What does IlvM ask of an antibody? Reading a design run, replacement by replacement

The target is the acetolactate synthase II small subunit, IlvM, from bacteria. Its sequence: MIHSLKLTVQQRPEVIERVLRVTRHRGFTVTQMQMRMNDDTSLSLDMEVDSERAIELLSNQLNKLIDVTQCMVLLPLNLQQQKVHA

The binder is an antibody Fv, numbered sequentially along each chain, with H: for heavy and L: for light. The first reference: VH: EVQLVESGGGLVQPGGSLRLSCAASGFTFSSYYMHWVRQAPGKGLEWVASILAKYGVTSYADSVKGRFTISADTSKNTAYLQMNSLRAEDTAVYYCARLSFHNLDYWGQGTLVTVSS VL: DIQMTQSPSSLSASVGDRVTITCRASQSIDDYLAWYQQKPGKAPKLLIYSASSLQSGVPSRFSGSRSGTDFTLTISSLQPEDFATYYCQQTLGPSGTFGQGTKVEIK

Backbone model:
Amino acid sequence: MIHSLKLTVQQRPEVIERVLRVTRHRGFTVTQMQMRMNDDTSLSLDMEVDSERAIELLSNQLNKLIDVTQCMVLLPLNLQQQKVHA
Amino acid sequence: EVQLVESGGGLVQPGGSLRLSCAASGFTFSSYYMHWVRQAPGKGLEWVASILAKYGVTSYADSVKGRFTISADTSKNTAYLQMNSLRAEDTAVYYCARLSFHNLDYWGQGTLVTVSS
Amino acid sequence: DIQMTQSPSSLSASVGDRVTITCRASQSIDDYLAWYQQKPGKAPKLLIYSASSLQSGVPSRFSGSRSGTDFTLTISSLQPEDFATYYCQQTLGPSGTFGQGTKVEIK
Repeated sequence: MIHSLKLTVQQRPEVIERVLRVTRHRGFTVTQMQMRMNDDTSLSLDMEVDSERAIELLSNQLNKLIDVTQCMVLLPLNLQQQKVHA
Repeated sequence: EVQLVESGGGLVQPGGSLRLSCAASGFTFSSYYMHWVRQAPGKGLEWVASILAKYGVTSYADSVKGRFTISADTSKNTAYLQMNSLRAEDTAVYYCARLSFHNLDYWGQGTLVTVSS
Repeated sequence: DIQMTQSPSSLSASVGDRVTITCRASQSIDDYLAWYQQKPGKAPKLLIYSASSLQSGVPSRFSGSRSGTDFTLTISSLQPEDFATYYCQQTLGPSGTFGQGTKVEIK
């Protein structure tokens, strides 16, 4: 599954490395990432990740990091039946 | 860099079929949700279907379920929309678009489908 | 299904005016809302994502905000190139629903 995350993090040494290490440790592959500095000097980090694991395994851990003030997950549209294309 | 090019639109009679193509370049096609969005003349935007080719995940709007099939060929970096049992209300410009960071960040130019007797 | 109700359906304004466009979601969508601009004969262009984040290359006169299920696009000082139709879209999951659009016209 491909999931998108939006994080707001405090700009501190090694914060981006910690986010990436947690992401890898939980078994998620980063497929895209972009970062910008906000007016208040916090960082906005957009990540797309790929894994067959539940996204909560990652988002719960990222929300526990002291320098991560927000982690938003796009919820999948679970109500639609889908045919797998061959 | 990123380009999406739709093709396959045309004039078709009610009950007929068409197959639209969206040729993609400049990115890893199979790792992005690809969407079809249509716009009837003088009307707003309506999502039609989406596909994530890597996992074979598809979804459809209720208005097209059972009639339209979205598919992809990752070797050609191309998404397809097979439209069967076409109706007058399916007349629209059909856009393909890429979902990235929860946004449709790149759109093709669109291809016109006219369903008329 | 999540419905997006956009208002007004059209408005007339002059260059330099402050313009406000509203979308309301029929249920909670958190911040999963995008705003698009479309000029005649062109594909839509992304302006705002995640309710309030400005897409790269979009002028700072555009801004977005959220209050509960109500979302607002604001153009602080309308420019000649801003006359267009604007759409909101809920972006929850891989499929989404668009508002019906707001046409911004020259007064």

Every structure here, and every gain, loss or tie in binding, is a computed estimate rather than a measurement.

Sort H:S31N into one of three bins: stronger binder, weaker binder, or no change. No change, by prediction, so the reference stays as it was. H:S31 sits in CDR-H1, where it only grazes the target's I2. The asparagine still grazes I2 and adds an equally light touch on the target's T31, while H:H102 picks up a contact with L75. The likely reason for the tie is that a slightly larger polar side chain at a spot with so little contact has little to win or lose.

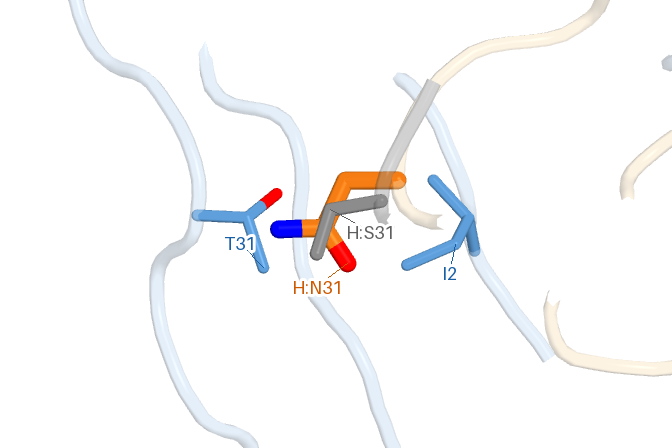
H:S31N beside the target's I2 and T31, with the old side chain in gray, the new one in orange and the target's residues in blue. Each close-up shows one of several predicted models, with close polar atoms joined by dashes; the text goes by what most predictions agree on, which may be fewer bonds.

I'm tempted to drop the mutant H:L52K + H:Y55N + L:Y32R + L:S50G from the panel. Would that mean missing a better binder? No, drop it; binding is predicted to decline, and none of the four is carried forward. In the reference, H:L52 in CDR-H2 rests against the target's I2. Its neighbor H:Y55 covers M1 and hydrogen-bonds through its side chain to D50 and to the backbone of M1. In the light chain, L:Y32 (CDR-L1) lies against M72 and L74, and L:S50 (CDR-L2) brushes K6. The model can't place the mutant reliably, so its new contacts are unknown. Putting charge where L:Y32 and H:L52 met greasy residues probably hurts, but the four changes can't be separated.

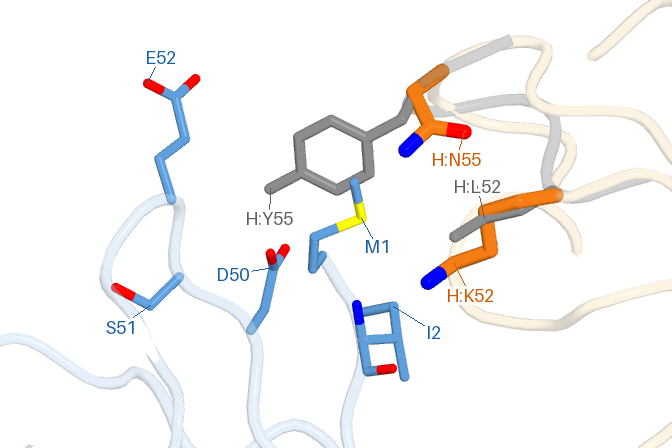
H:L52K and H:Y55N, laid onto the earlier design's pose, near the target's M1, I2, D50, S51 and E52.

I would like to ask, if you don't mind, whether L:S95F is bad news for the binding of the binder. Neither good nor bad, according to the prediction, and the reference keeps its serine. L:S95, in CDR-L3, makes only a passing contact with the target's L77. The phenylalanine makes no lasting contact at all, and the modelled pose shifts. An aromatic ring can add greasy contact only if it finds a surface to lie on, and here it seems not to find one.

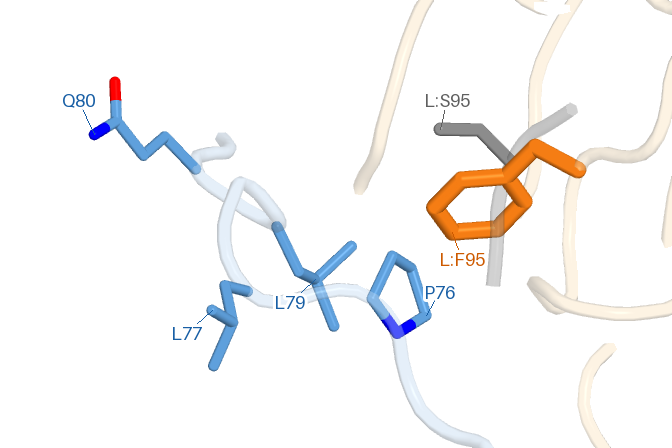
L:S95F in the region of the target's P76, L77, L79 and Q80.

Is binding impaired by H:F101Y? Yes, the prediction has it impaired, and the phenylalanine stays. H:F101 is in CDR-H3, and its ring lies among the target's Q32, M33, Q34, D46, M47 and E48, while its own backbone hydrogen-bonds to E48. Tyrosine is nearly the same shape with one hydroxyl added, yet the model no longer gives a dependable placement. A plausible reading is that this enclosed spot has no good place for the extra polar group.

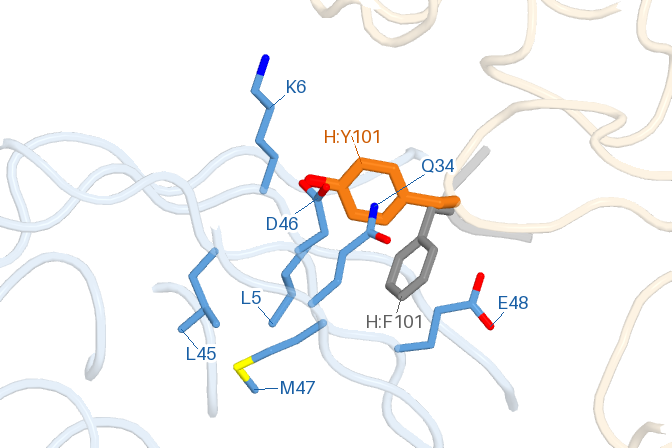
H:F101Y, laid onto the earlier design's pose, with target residues including Q34, D46, M47 and E48.

Does binding survive H:Y55E intact? No, it is expected to weaken, and H:Y55 is retained. This CDR-H2 tyrosine covers the target's M1 and hydrogen-bonds to D50 and to the backbone of M1. With glutamate there, no trustworthy pose comes back. The simplest inference is charge: glutamate and the target's D50 are both negative and should repel, where the tyrosine could hydrogen-bond.

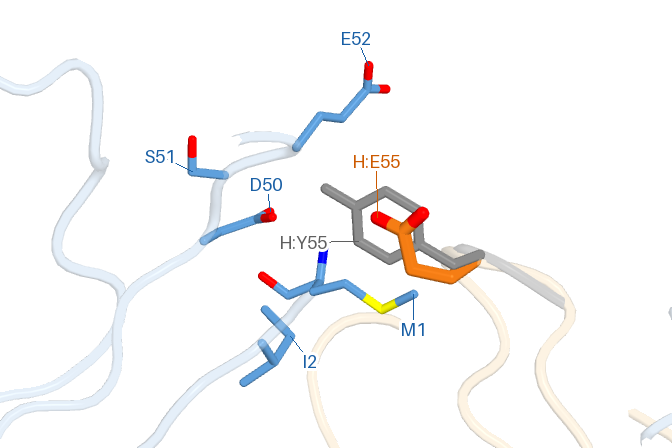
H:Y55E, laid onto the earlier design's pose, near the target's M1, I2, D50, S51 and E52.

Sort L:Y32L into the same three bins: stronger, weaker, or no change. Stronger, by prediction, so L:Y32L joins the reference. The tyrosine in CDR-L1 touched the target's M72 and L74; the leucine keeps only L74. Elsewhere, H:H102 gains a side-chain hydrogen bond to the backbone of L74. A compact greasy side chain may simply suit L74 better than a bulky ring, though the contacts at position 32 shrink and so explain the gain only in part.

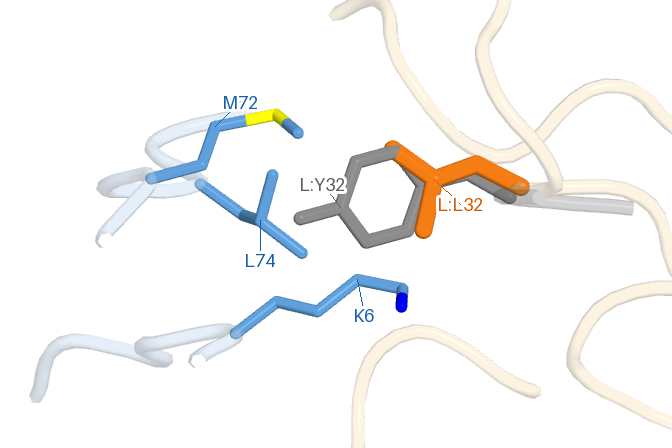
L:Y32L near the target's K6, M72 and L74, with the old binder laid onto the new pose.

Should H:T58S be dropped from the panel, or would that lose a better binder? Keep it; it is predicted to bind better, and it becomes part of the reference beside L:Y32L. H:T58, in CDR-H2, had no lasting contact with the target. As serine, the residue pairs backbone to backbone with the target's Q80. In the light chain, L:L92 now pairs the same way with L75 and rests against it, and L:P94 settles on L77. In exchange, H:H102 loses its hydrogen bond to L74 and its contact with P76. Serine is threonine without a methyl group, and that smaller bulk may let the two backbones come together.

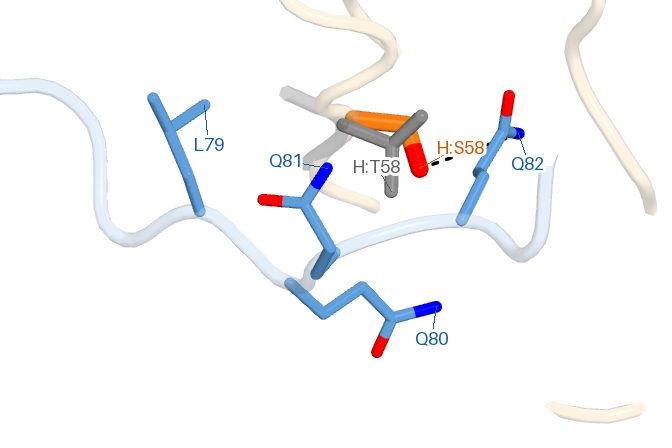
H:T58S near the target's L79, Q80, Q81 and Q82.

Would H:Y55Q + H:H102L + L:S53D + L:L92M be bad news for binding? Yes, very bad news: the mutant is predicted to bind far worse, and the reference is unchanged. In that reference, H:Y55 covers the target's M1 and D50, with hydrogen bonds from its side chain to D50 and from its backbone to Q81. H:H102 (CDR-H3) leans on L74, L:S53 (CDR-L2) hydrogen-bonds to R36, and L:L92 (CDR-L3) holds L75 by backbone and side chain. None of the new side chains can be placed with confidence. Glutamine lacks the aromatic surface that tyrosine lays over M1, which may be part of the trouble, but the blame can't be divided among the four.

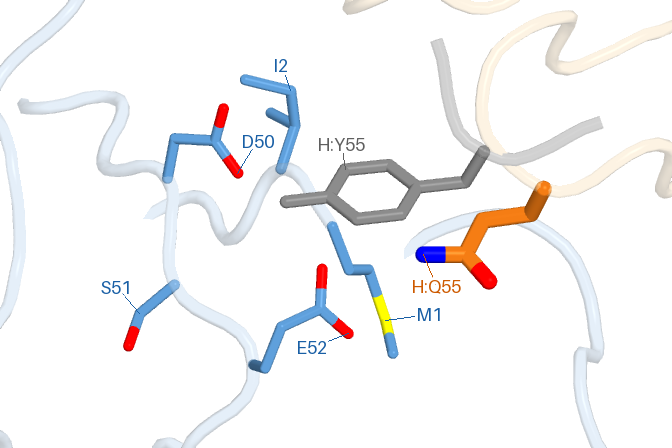
H:Y55Q near the target's M1, I2, D50, S51 and E52.

Is binding impaired by H:F101K? Yes, and severely, as the model sees it; H:F101 stays in place. Since the target's D46 and E48 are both acidic and both touch this residue, a positive charge might have looked attractive. The model finds no dependable pose for it. The ring also lies against M33 and M47, and a charged lysine is probably a poor substitute for that greasy contact.

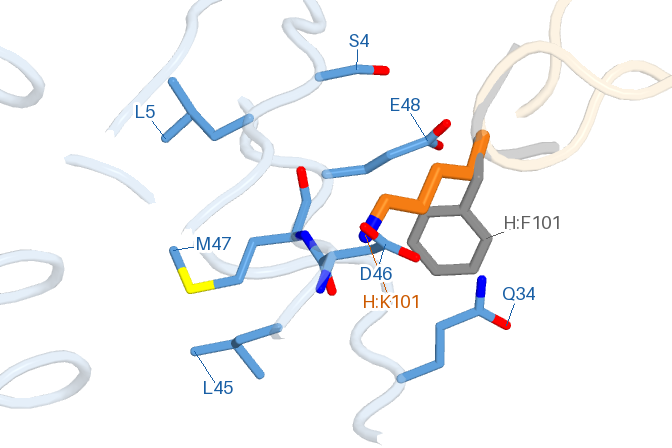
H:F101K, laid onto the earlier design's pose, with target residues including Q34, D46, M47 and E48.

Does binding survive H:Y32E + H:K54T + L:L92V + L:P94L intact? No, it is predicted to fall a long way, and nothing is carried forward. H:Y32 (CDR-H1) hydrogen-bonds to the target's Q32 and lies against it. H:K54 (CDR-H2) forms a salt bridge with D50. L:L92 pairs with the backbone of L75, and L:P94, also in CDR-L3, rests on P76 and L77. The mutant's own contacts can't be read with any confidence. Threonine carries no charge, so the salt bridge to D50 must go, which is a likely cost, though only one of four changes made at once.

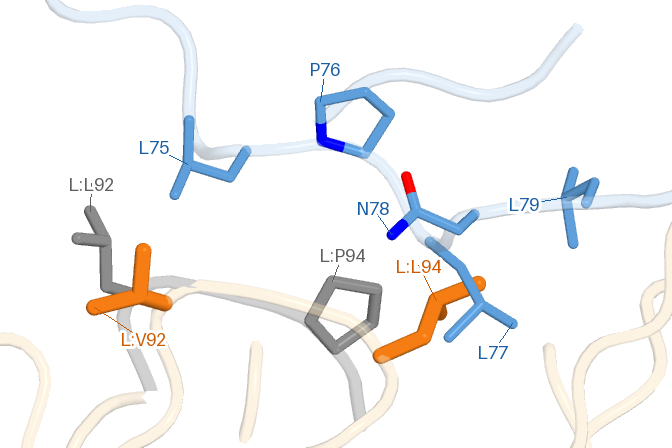
L:L92V and L:P94L, laid onto the earlier design's pose, near the target's L75, P76, L77, N78 and L79.

Stronger binder, weaker binder, or no change: which bin for L:P94Q? Weaker, by prediction, so the proline remains. It rested on the target's P76 and L77; the glutamine only skims L75, P76, L77 and N78. Other contacts are reshuffled. H:Y33 moves from L77 to P76, H:H102 regains its hydrogen bond to the backbone of L74, and L:S53 touches R36, but H:S59 leaves L77 and L:S50 loses a hydrogen bond to R36. A polar side chain is probably a weaker match than proline for this greasy stretch.

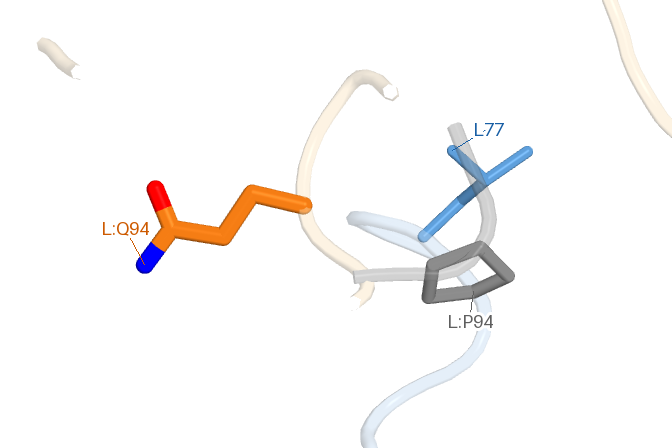
L:P94Q near the target's L77, with the old binder laid onto the new pose.

Is L:Y49K another one to drop, or would that mean missing something better? Drop it; binding is predicted to decline, and L:Y49 is kept. This framework residue brushes the target's Q34 and R36. The lysine does gain a hydrogen bond to Q34, but L:S50 loses its own to R36. Lysine and R36 are both positively charged, so repulsion between them could well outweigh the new bond.

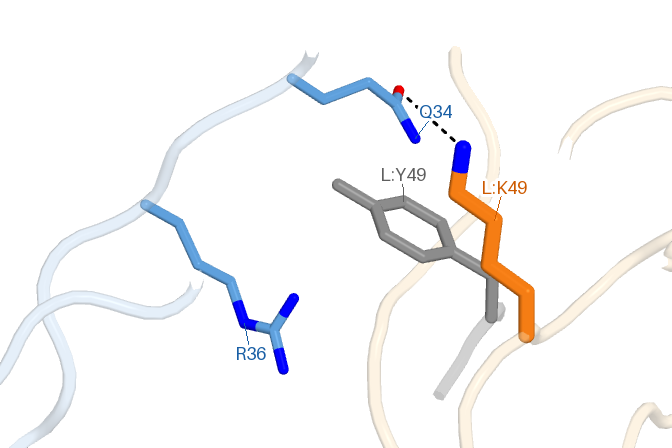
L:Y49K near the target's Q34 and R36.

May I ask whether H:F101N is bad news for the binder? It is, and a lot of it: predicted binding drops sharply, and the reference holds on to its phenylalanine. The ring's contacts with the target's Q32, M33, Q34, D46, M47 and E48 are not replaced by anything the model can place reliably. Asparagine is small and polar, so it probably can't offer the greasy surface that the ring did.

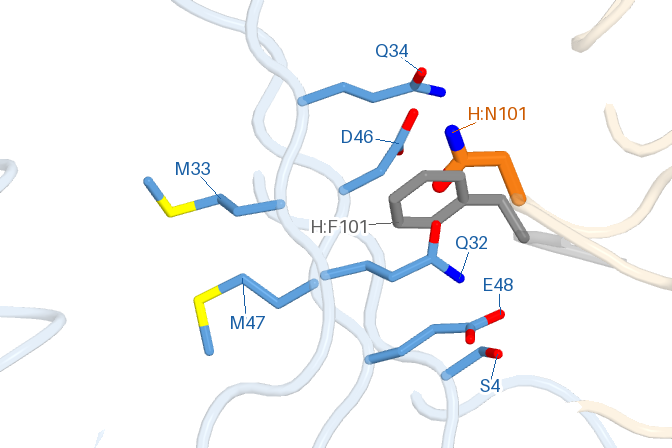
H:F101N, laid onto the earlier design's pose, near the target's Q32, M33, Q34, D46, M47 and E48.

Is binding impaired by H:G56R + H:S59A + H:F101N + L:L92F? Yes, it is predicted to be badly impaired, and the reference doesn't move. H:G56 (CDR-H2) pairs backbone to backbone with the target's Q82. Nearby, H:S59 touches L77 and hydrogen-bonds through its side chain to the backbone of N78. H:F101 and L:L92 have the contacts already described. No pose is reliable enough to show what replaces them. H:F101N does comparable harm alone, so it may account for much of this, and the other three can't be judged from this mutant.

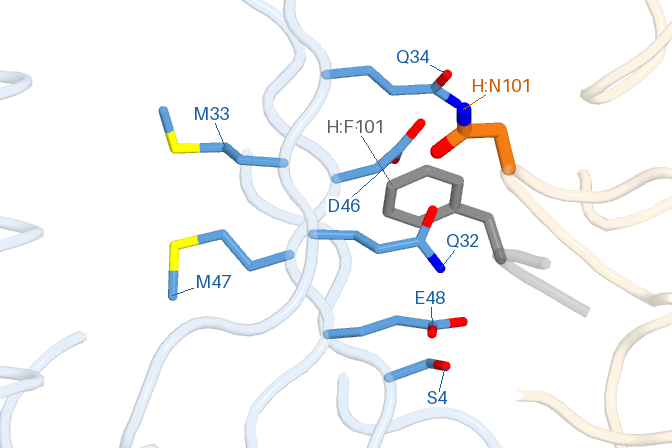
H:F101N, from the mutant that also carries H:G56R, H:S59A and L:L92F, laid onto the earlier design's pose near the target's Q32, M33, Q34, D46, M47 and E48.

Does binding survive H:G56Q + H:F101L + L:G93K + L:P94Q intact? Yes, and it is predicted to improve, so all four enter the reference. H:Q56 keeps the backbone pairing with the target's Q82 and adds a backbone hydrogen bond to Q81. H:L101 keeps every contact of the phenylalanine except M33, including the backbone hydrogen bond to E48. L:K93 and L:Q94 touch the target only lightly. Around them, H:Y33 gains I2 and H:Y55 gains E52, while H:Y32 leaves Q32, H:S59 leaves L77 and H:Y55 gives up its bond to the backbone of M1. Leucine is still greasy, which may be why position 101 tolerates it. L:P94Q was predicted to hurt alone, so its partners, or the combination, must make up for it; which of them does so is unresolved.

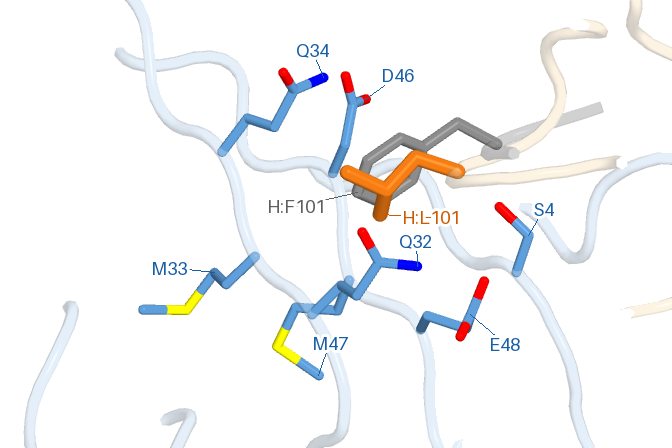
H:F101L near the target's S4, Q32, M33, Q34, D46, M47 and E48.

That mutant is the best of the run, and it is predicted to bind far better than the starting antibody. It carries L:Y32L, H:T58S, H:G56Q, H:F101L, L:G93K and L:P94Q, and its modelled interface earns moderate confidence. The final sequence: VH: EVQLVESGGGLVQPGGSLRLSCAASGFTFSSYYMHWVRQAPGKGLEWVASILAKYQVSSYADSVKGRFTISADTSKNTAYLQMNSLRAEDTAVYYCARLSLHNLDYWGQGTLVTVSS VL: DIQMTQSPSSLSASVGDRVTITCRASQSIDDLLAWYQQKPGKAPKLLIYSASSLQSGVPSRFSGSRSGTDFTLTISSLQPEDFATYYCQQTLKQSGTFGQGTKVEIK

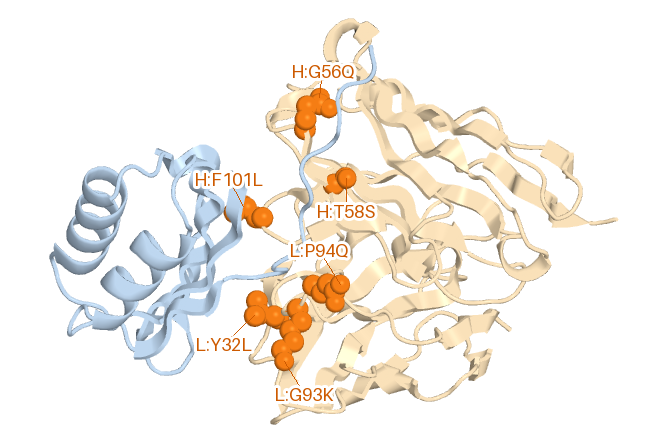
The whole final complex, with the target in pale blue, the binder in pale orange and the side chains that differ from the start as orange spheres.

What, then, does IlvM want from a binder? The predictions favor a greasy side chain at H:101, set among the target's Q32, Q34, D46, M47 and E48. Phenylalanine works there, and leucine works at least in company, while tyrosine, lysine and asparagine each fail alone. At H:55 they favor tyrosine, which covers M1 and hydrogen-bonds to D50. Glutamate fails there alone, and asparagine and glutamine appear only in losing groups. A positive charge at H:54 suits D50, though its loss was never tested singly.

Along the target's Q80 to Q82, backbone pairing matters most: a small serine at H:58 helps, and glutamine at H:56 is compatible with it. In the light chain, leucine beats tyrosine at L:32, beside L74. L:L92 pairs with L75 and is worth keeping, although its replacements were only tried in groups. At L:49, avoid lysine near R36. L:94 remains open, since glutamine loses alone yet belongs to the best design. H:31 and L:95 matter little, at least for the one replacement tried at each.